The target was amidophosphoribosyltransferase from Deinococcus.

Target sequence: MGGWLRTLLPQACPGCGAQLGAQVGLCRACRDRLRPRVESHSPLRPRAAPHLVTLGEYRGVRRRAVRALKFGRSRDLAGVLGSALAGGVPATWGIQAVVFVPLHPSRQRQRGFNQAELLAQAIAGALGLPCVNALSRTRATRQQSRQRASGRDHMAGAFAARLSLPGPVLLVDDVLTSGATLSACQAALLEAGVDEVYAAVVAR

Starting minibinder sequence: MRLNKDVEADVDVDPLPNAKELPYLLMVALKINGVPQPQPLSLPITEDQAREVRDLARRAEAGDAEAGERLGALIQEINEAAAQ

Structure prediction before any mutation:
Amino acid sequence: MGGWLRTLLPQACPGCGAQLGAQVGLCRACRDRLRPRVESHSPLRPRAAPHLVTLGEYRGVRRRAVRALKFGRSRDLAGVLGSALAGGVPATWGIQAVVFVPLHPSRQRQRGFNQAELLAQAIAGALGLPCVNALSRTRATRQQSRQRASGRDHMAGAFAARLSLPGPVLLVDDVLTSGATLSACQAALLEAGVDEVYAAVVAR
Amino acid sequence: MRLNKDVEADVDVDPLPNAKELPYLLMVALKINGVPQPQPLSLPITEDQAREVRDLARRAEAGDAEAGERLGALIQEINEAAAQ
Repeated sequence: MGGWLRTLLPQACPGCGAQLGAQVGLCRACRDRLRPRVESHSPLRPRAAPHLVTLGEYRGVRRRAVRALKFGRSRDLAGVLGSALAGGVPATWGIQAVVFVPLHPSRQRQRGFNQAELLAQAIAGALGLPCVNALSRTRATRQQSRQRASGRDHMAGAFAARLSLPGPVLLVDDVLTSGATLSACQAALLEAGVDEVYAAVVAR
Repeated sequence: MRLNKDVEADVDVDPLPNAKELPYLLMVALKINGVPQPQPLSLPITEDQAREVRDLARRAEAGDAEAGERLGALIQEINEAAAQ
């Protein structure tokens, strides 16, 4: 190791490349572009109803921030993103716990951390709520794919809840794309007796 | 990929819109003696540097040890220039 890259470098903002200096996670200009919004339409809910908090579309500062979060274990960046998301969570949802999508096993071996967990911890801290490792992946997903011939969604077995949680929960991931993973996690939590599952992602 | 016997890295090069001299952001995640380092490097770079990083990373991923060593040296050069 020696002196190889031991001197701390000036850190550039992952959102825009400007010098961070003493700023934490993202520069002020990029932070000011992170406006939480509550969304009523997604694959998680067939009828329109507020259920999802995002910081907006997966582009620009949000895309670069998500890429940076996946690339390194930055608690500062997760804190900035998590605080922004938490600020958008309606109190009327009555969230009792924050939960997160488990990382794919191959990513766990390579990375050693789960960015969804880092985000969930930051959100939970901002909301004053517990962050719970409530979900695990199952091995049943391959067999269940053949049961889709009737047009029904059989992804409900891809995840299992480790425990039952009281009241509504907030399910966290970094990005919503097709919604298949979030929908399967939601189904597992509902199946375990959770009354309501809301969601938060950085971008969609 | 391996930069030398002690250091492995992952690199990412992504455009920075509206930047003039340094239009790309280089991110580097390091493992030193198998230990992941806590913070990635985040370094604005030129288009020429971005092209070179991408080429060296591709070659190092394919097992070219000399490309890996050159990539390490380039990252250190970029880092030193940024510290000025």

All structures and binding outcomes described here were computed, and none was measured.

## Mutant 1: Gln39Glu/Asn79Gln

Introducing Gln39Glu/Asn79Gln into the starting design raised predicted affinity. In a binder loop, Gln39 had only grazed target Ser74, whereas Glu39 packed against it and hydrogen-bonded to both Ser74 and the Arg75 backbone, despite the like charge of target Asp76 nearby. In the binder's second helix, Gln79 kept the contact with target Leu9 but lost Leu5. The new hydrogen bonds offered a plausible explanation, although neither mutation was tested alone. This mutant became the parent.

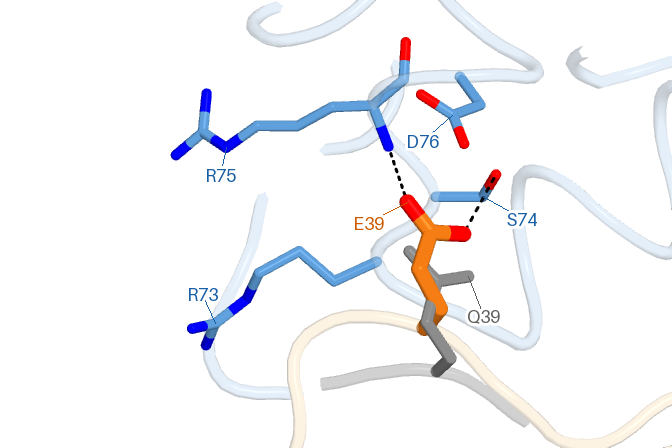
Gln39Glu beside target Arg73, Ser74, Arg75 and Asp76, with the old side chain gray, the new one orange and target residues blue. Throughout, dashed lines are the polar contacts of just the one model drawn; the discussion ignores those that don't recur across predictions.

## Mutant 2: Ala29Tyr/Gln79Tyr

Ala29Tyr/Gln79Tyr was predicted to destabilize the complex severely and was discarded. In the parent, Ala29 on the third strand lay against target Phe71, and Gln79 against target Leu9. Tyrosine may have been too bulky at either site, but the mutant could not be placed reliably on the target, leaving the cause uncertain.

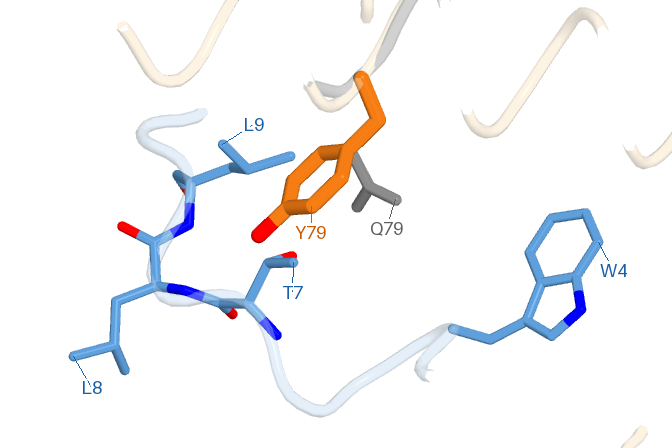
Gln79Tyr laid onto the parent's pose, near target Trp4, Thr7, Leu8 and Leu9.

## Mutant 3: Ser42Phe

With Ser42Phe, predicted affinity rose. This fourth-strand position kept its backbone hydrogen bonds to target Gln11 and Ala12, while exchanging serine's side-chain bond to the Ala12 backbone for packing against target Pro14 and Ala68. Binder Pro40 also gained contact with target Ser74. Covering a nonpolar patch with the aromatic ring probably outweighed the lost hydrogen bond, and Phe42 was carried forward.

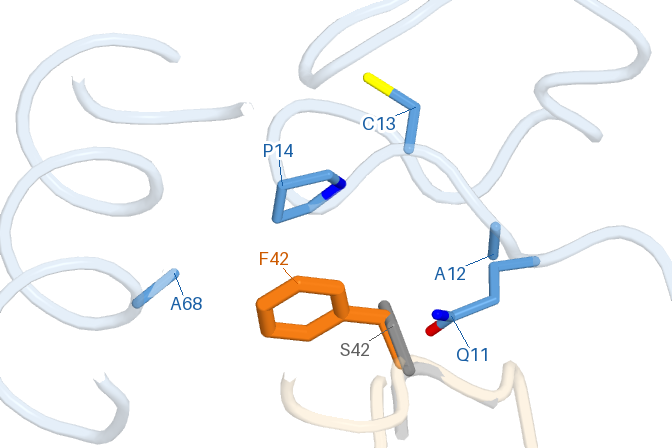
Ser42Phe with target Gln11, Ala12, Cys13, Pro14 and Ala68.

## Mutant 4: Gln76Glu

Gln76Glu left predicted affinity essentially unchanged and was not retained. From the second helix, both side chains packed against target Trp4. Glutamate added a hydrogen bond to it, and binder Ile32 reached target Leu5, but the cost of drawing a charge out of water may have offset these gains.

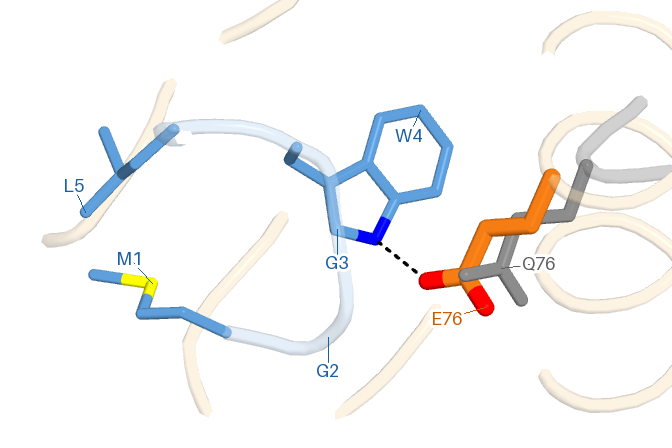
Gln76Glu beside the target segment from Met1 to Leu5, including Trp4.

## Mutant 5: Ile32Thr

The predicted stability of the complex held steady with Ile32Thr, and the parent was kept. Threonine preserved this third-strand position's contact with target Met1, suggesting that a smaller, more polar branched residue could serve equally well.

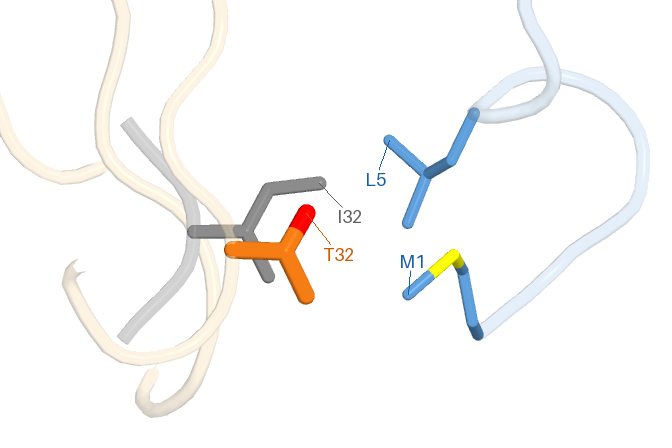
Ile32Thr near target Met1 and Leu5.

## Mutant 6: Met27Tyr

Predicted affinity fell with Met27Tyr. On the third strand, methionine had rested against target Ala68 and Phe71; tyrosine kept Phe71 but touched Arg67 in place of Ala68. The flexible methionine probably fitted this helical surface better than a rigid ring, and it was retained.

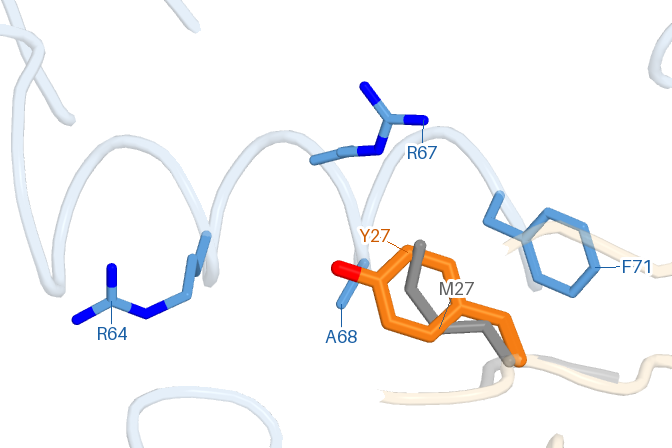
Met27Tyr facing target Arg64, Arg67, Ala68 and Phe71.

## Mutant 7: Leu41Glu

Leu41Glu made little difference to predicted affinity and was set aside. The fourth-strand leucine had only brushed target Arg6 and Gln11. Glutamate packed against Gln11, and binder Gln79 gained contact with target Trp4, but these additions brought no evident net benefit.

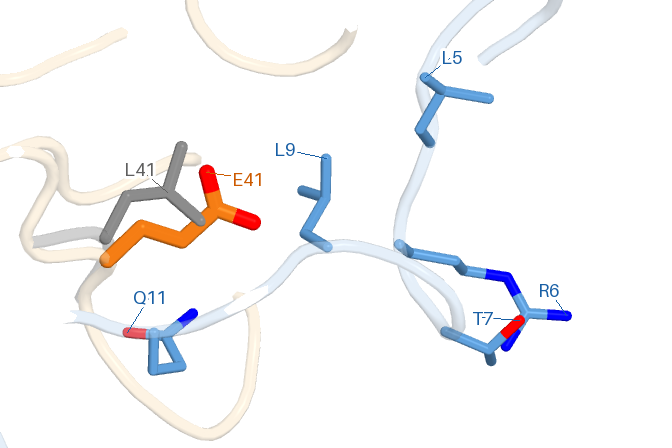
Leu41Glu among target Leu5, Arg6, Thr7, Leu9 and Gln11.

## Mutant 8: Asp12Thr/Phe42Val

A steep fall in predicted affinity followed Asp12Thr/Phe42Val. On the second strand, Thr12 still touched target Phe71 but lacked aspartate's salt bridge to target Arg67. Val42 preserved the backbone hydrogen bonds, yet packed against target Ala12 instead of Pro14 and Ala68, while binder Pro40 lost target Ser74. This pair alone could not show which mutation mattered more, and neither was kept.

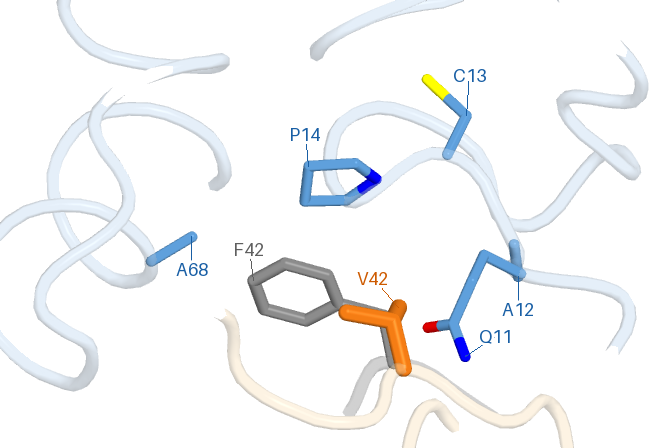
Phe42Val in the double mutant, with target Gln11 to Pro14 and Ala68.

## Mutant 9: Leu16Lys

Leu16Lys was predicted to destabilize the complex greatly and was rejected. This loop position still contacted target Cys16 and Gly17, so the penalty may have come from placing a charge on a surface better suited to leucine. Elsewhere, binder Glu39 lost its packing and hydrogen bond with target Asp76, and binder Pro40 lost target Ser74, although binder Ile32 gained target Leu5.

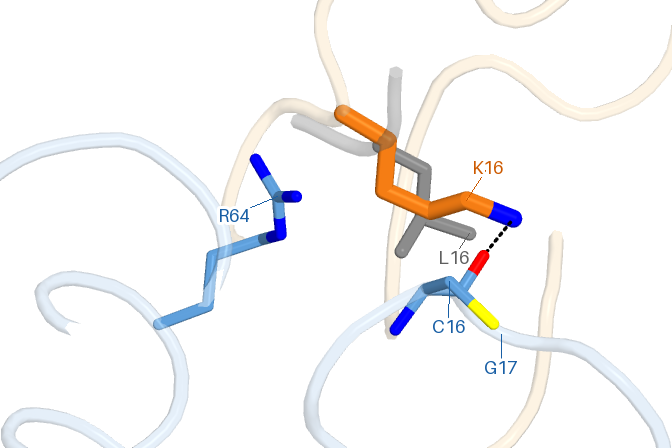
Leu16Lys near target Cys16, Gly17 and Arg64.

## Mutant 10: Val28Leu/Pro44His

For Val28Leu/Pro44His, predicted affinity fell sharply, and the parent stood. Val28 on the third strand had scarcely reached target Phe71, while Pro44 on the fourth had packed against target Ala12. No dependable binding geometry emerged for the mutant, so the loss could not be traced to a particular contact or mutation.

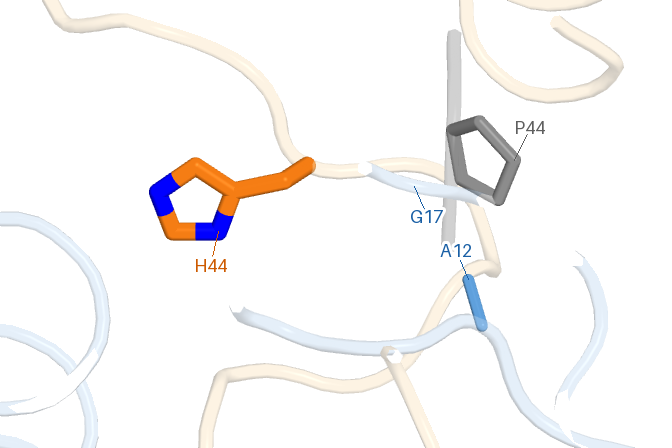
Pro44His superimposed on the parent's pose, beside target Ala12 and Gly17.

## Mutant 11: Asp12Tyr

Asp12Tyr was roughly neutral for predicted affinity and was not adopted. The salt bridge to target Arg67 disappeared, while contact with target Phe71 persisted. That bridge therefore seemed replaceable, perhaps because aromatic packing compensated for it.

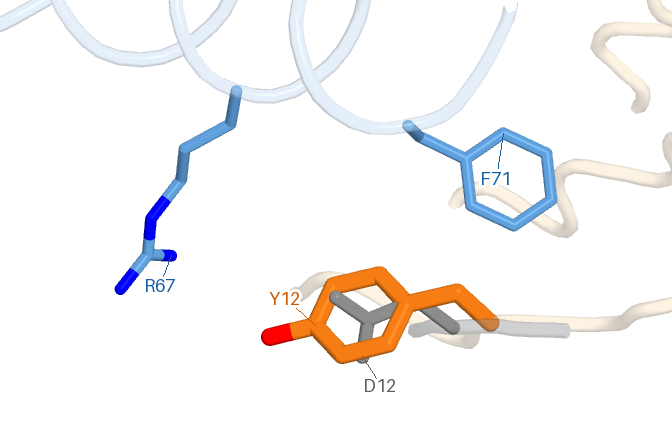
Asp12Tyr with target Arg67 and Phe71.

## Mutant 12: Phe42Val

On its own, Phe42Val lowered predicted affinity, so phenylalanine stayed. Valine kept the backbone bonds and touched target Ala12 and Pro14, but was apparently too short to reach Ala68. Binder Glu39 also lost its hydrogen bonds to the target backbone at Arg75 and Asp76, and binder Pro40 lost target Ser74. The fall was smaller than with Asp12Thr/Phe42Val, suggesting that threonine had added to that penalty.

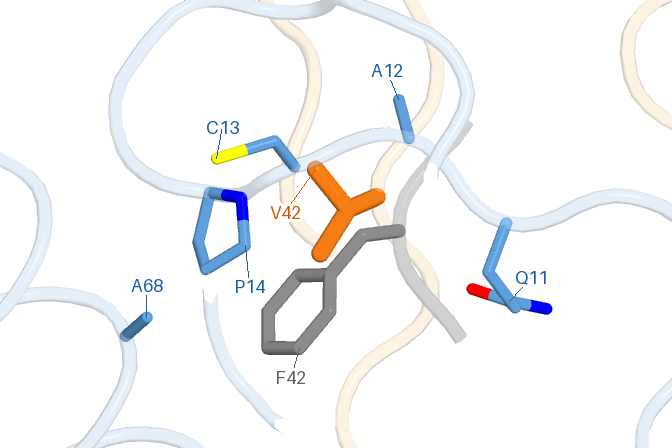
Phe42Val alone, beside target Gln11 to Pro14 and Ala68.

## Mutant 13: Pro44Lys

Predicted affinity hardly moved with Pro44Lys, which was not kept. Lysine contacted target Gly17 instead of Ala12, and the binder shifted. Its Asp12 gained a salt bridge to target Arg63 but left Phe71; its Asp14 lost the bridge to target Arg67 but packed against Arg63 and Arg64; and its Leu16 left target Gly17. These exchanges appeared to balance.

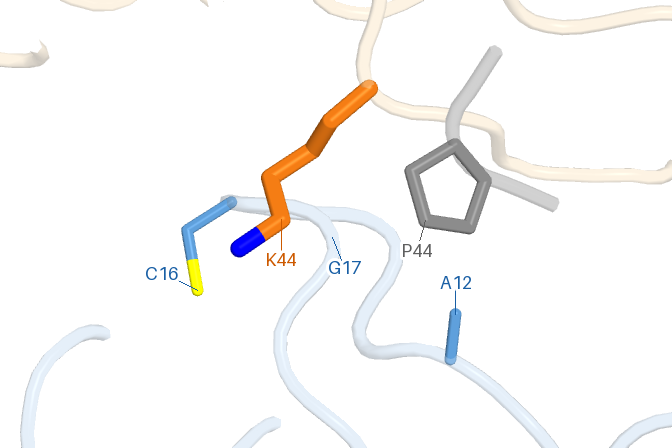
Pro44Lys near target Ala12, Cys16 and Gly17.

## Mutant 14: Ile32Ala

Ile32Ala was predicted to destabilize the complex and was dropped. Alanine lost the contact with target Met1 and only skimmed Leu5. Since threonine had been tolerated, side-chain size or branching probably mattered more here than strict hydrophobicity.

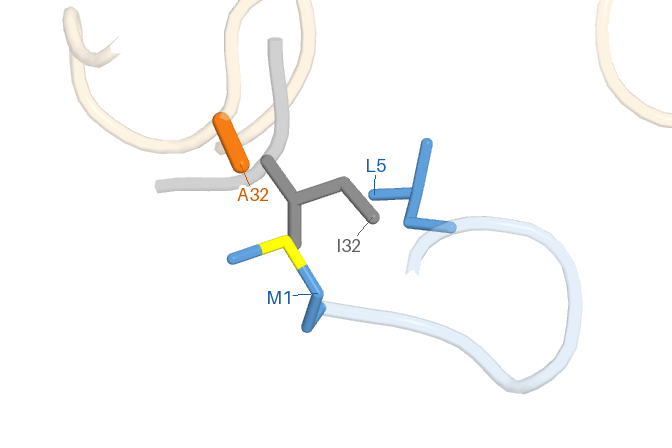
Ile32Ala with target Met1 and Leu5.

## Mutant 15: Asp10Glu

No appreciable change in predicted affinity accompanied Asp10Glu, and aspartate remained. Both acids packed against target Phe71 from the second strand, suggesting room for either length. Binder Pro40 also reached Phe71, without evident benefit.

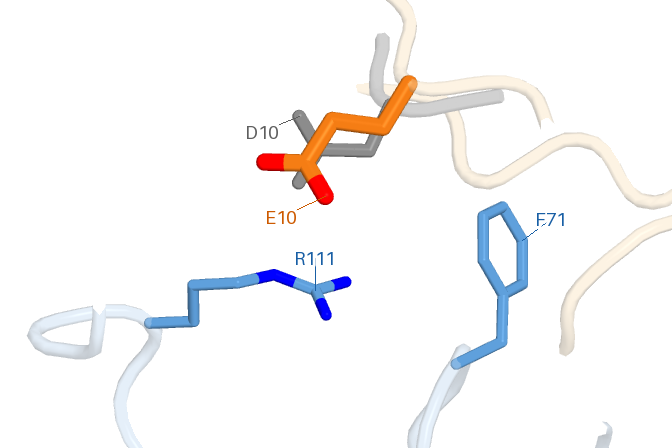
Asp10Glu near target Phe71 and Arg111.

## Mutant 16: Leu41Ile

Leu41Ile roughly matched the parent in predicted affinity and was not carried forward. Leucine's glancing contacts with target Arg6 and Gln11 narrowed to Gln11, while binder Pro40 gained target Phe71. As with glutamate, the side chain at position 41 seemed to contribute little.

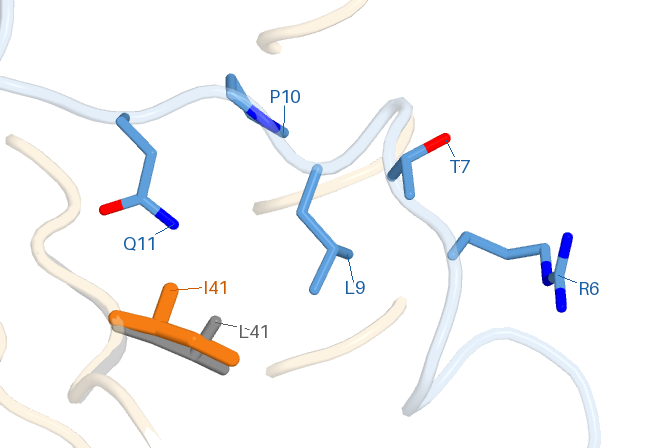
Leu41Ile among target Arg6, Thr7, Leu9, Pro10 and Gln11.

## Mutant 17: Pro15Arg

Pro15Arg was predicted to stabilize the complex and was retained. On the second strand, proline had made marginal contact with target Arg64, and arginine only grazed Arg63 and Arg64. Binder Pro40 gained target Phe71, but that had also occurred in neutral mutants. The contacts therefore did not explain the improvement.

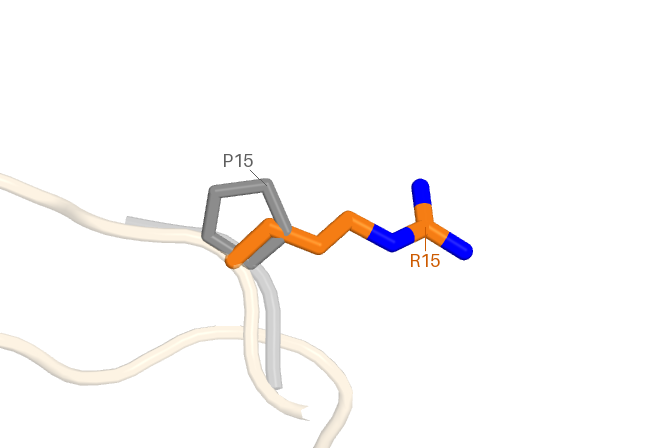
Pro15Arg in close-up, with no target residue near enough to appear.

## The final design

The best design combined Pro15Arg/Gln39Glu/Ser42Phe/Asn79Gln. Its predicted affinity was far above that of the starting design, and its interface was modelled with confidence.

Final sequence: MRLNKDVEADVDVDRLPNAKELPYLLMVALKINGVPQPEPLFLPITEDQAREVRDLARRAEAGDAEAGERLGALIQEIQEAAAQ

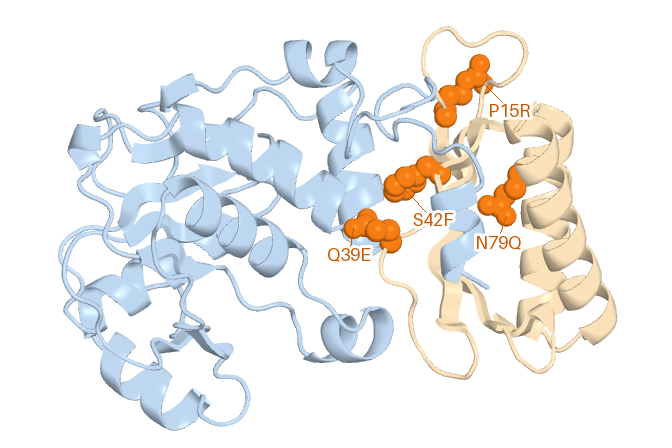
The final complex, with the target pale blue, the binder pale orange and side chains differing from the start as orange spheres.

## What the predictions favored

The predictions favored a binder strand hydrogen-bonded through its backbone to target Gln11 and Ala12, with a large nonpolar residue, Phe42, spanning target Pro14 and Ala68. They also preferred flexible Met27 against target Ala68 and Phe71, hydrophobic Leu16 against target Cys16 and Gly17, and a branched residue over alanine at position 32. Small Ala29 remained against target Phe71, although its size requirement was never isolated.

Polar contacts flanked this packing. Binder Glu39, favored together with Gln79, hydrogen-bonded to the target from Ser74 to Asp76. Binder Asp14, never varied, paired with target Arg63 and Arg67, while position 12 accepted either aspartate or tyrosine. Arginine was preferred to proline at position 15 for unclear reasons, and positions 10, 41 and 76 tolerated the substitutions tried, as position 44 did lysine.

The changes to avoid, according to the predictions, were lysine at 16, tyrosine at 27, alanine at 32 and valine at 42, especially alongside threonine at 12, as well as the pairs Ala29Tyr/Gln79Tyr and Val28Leu/Pro44His.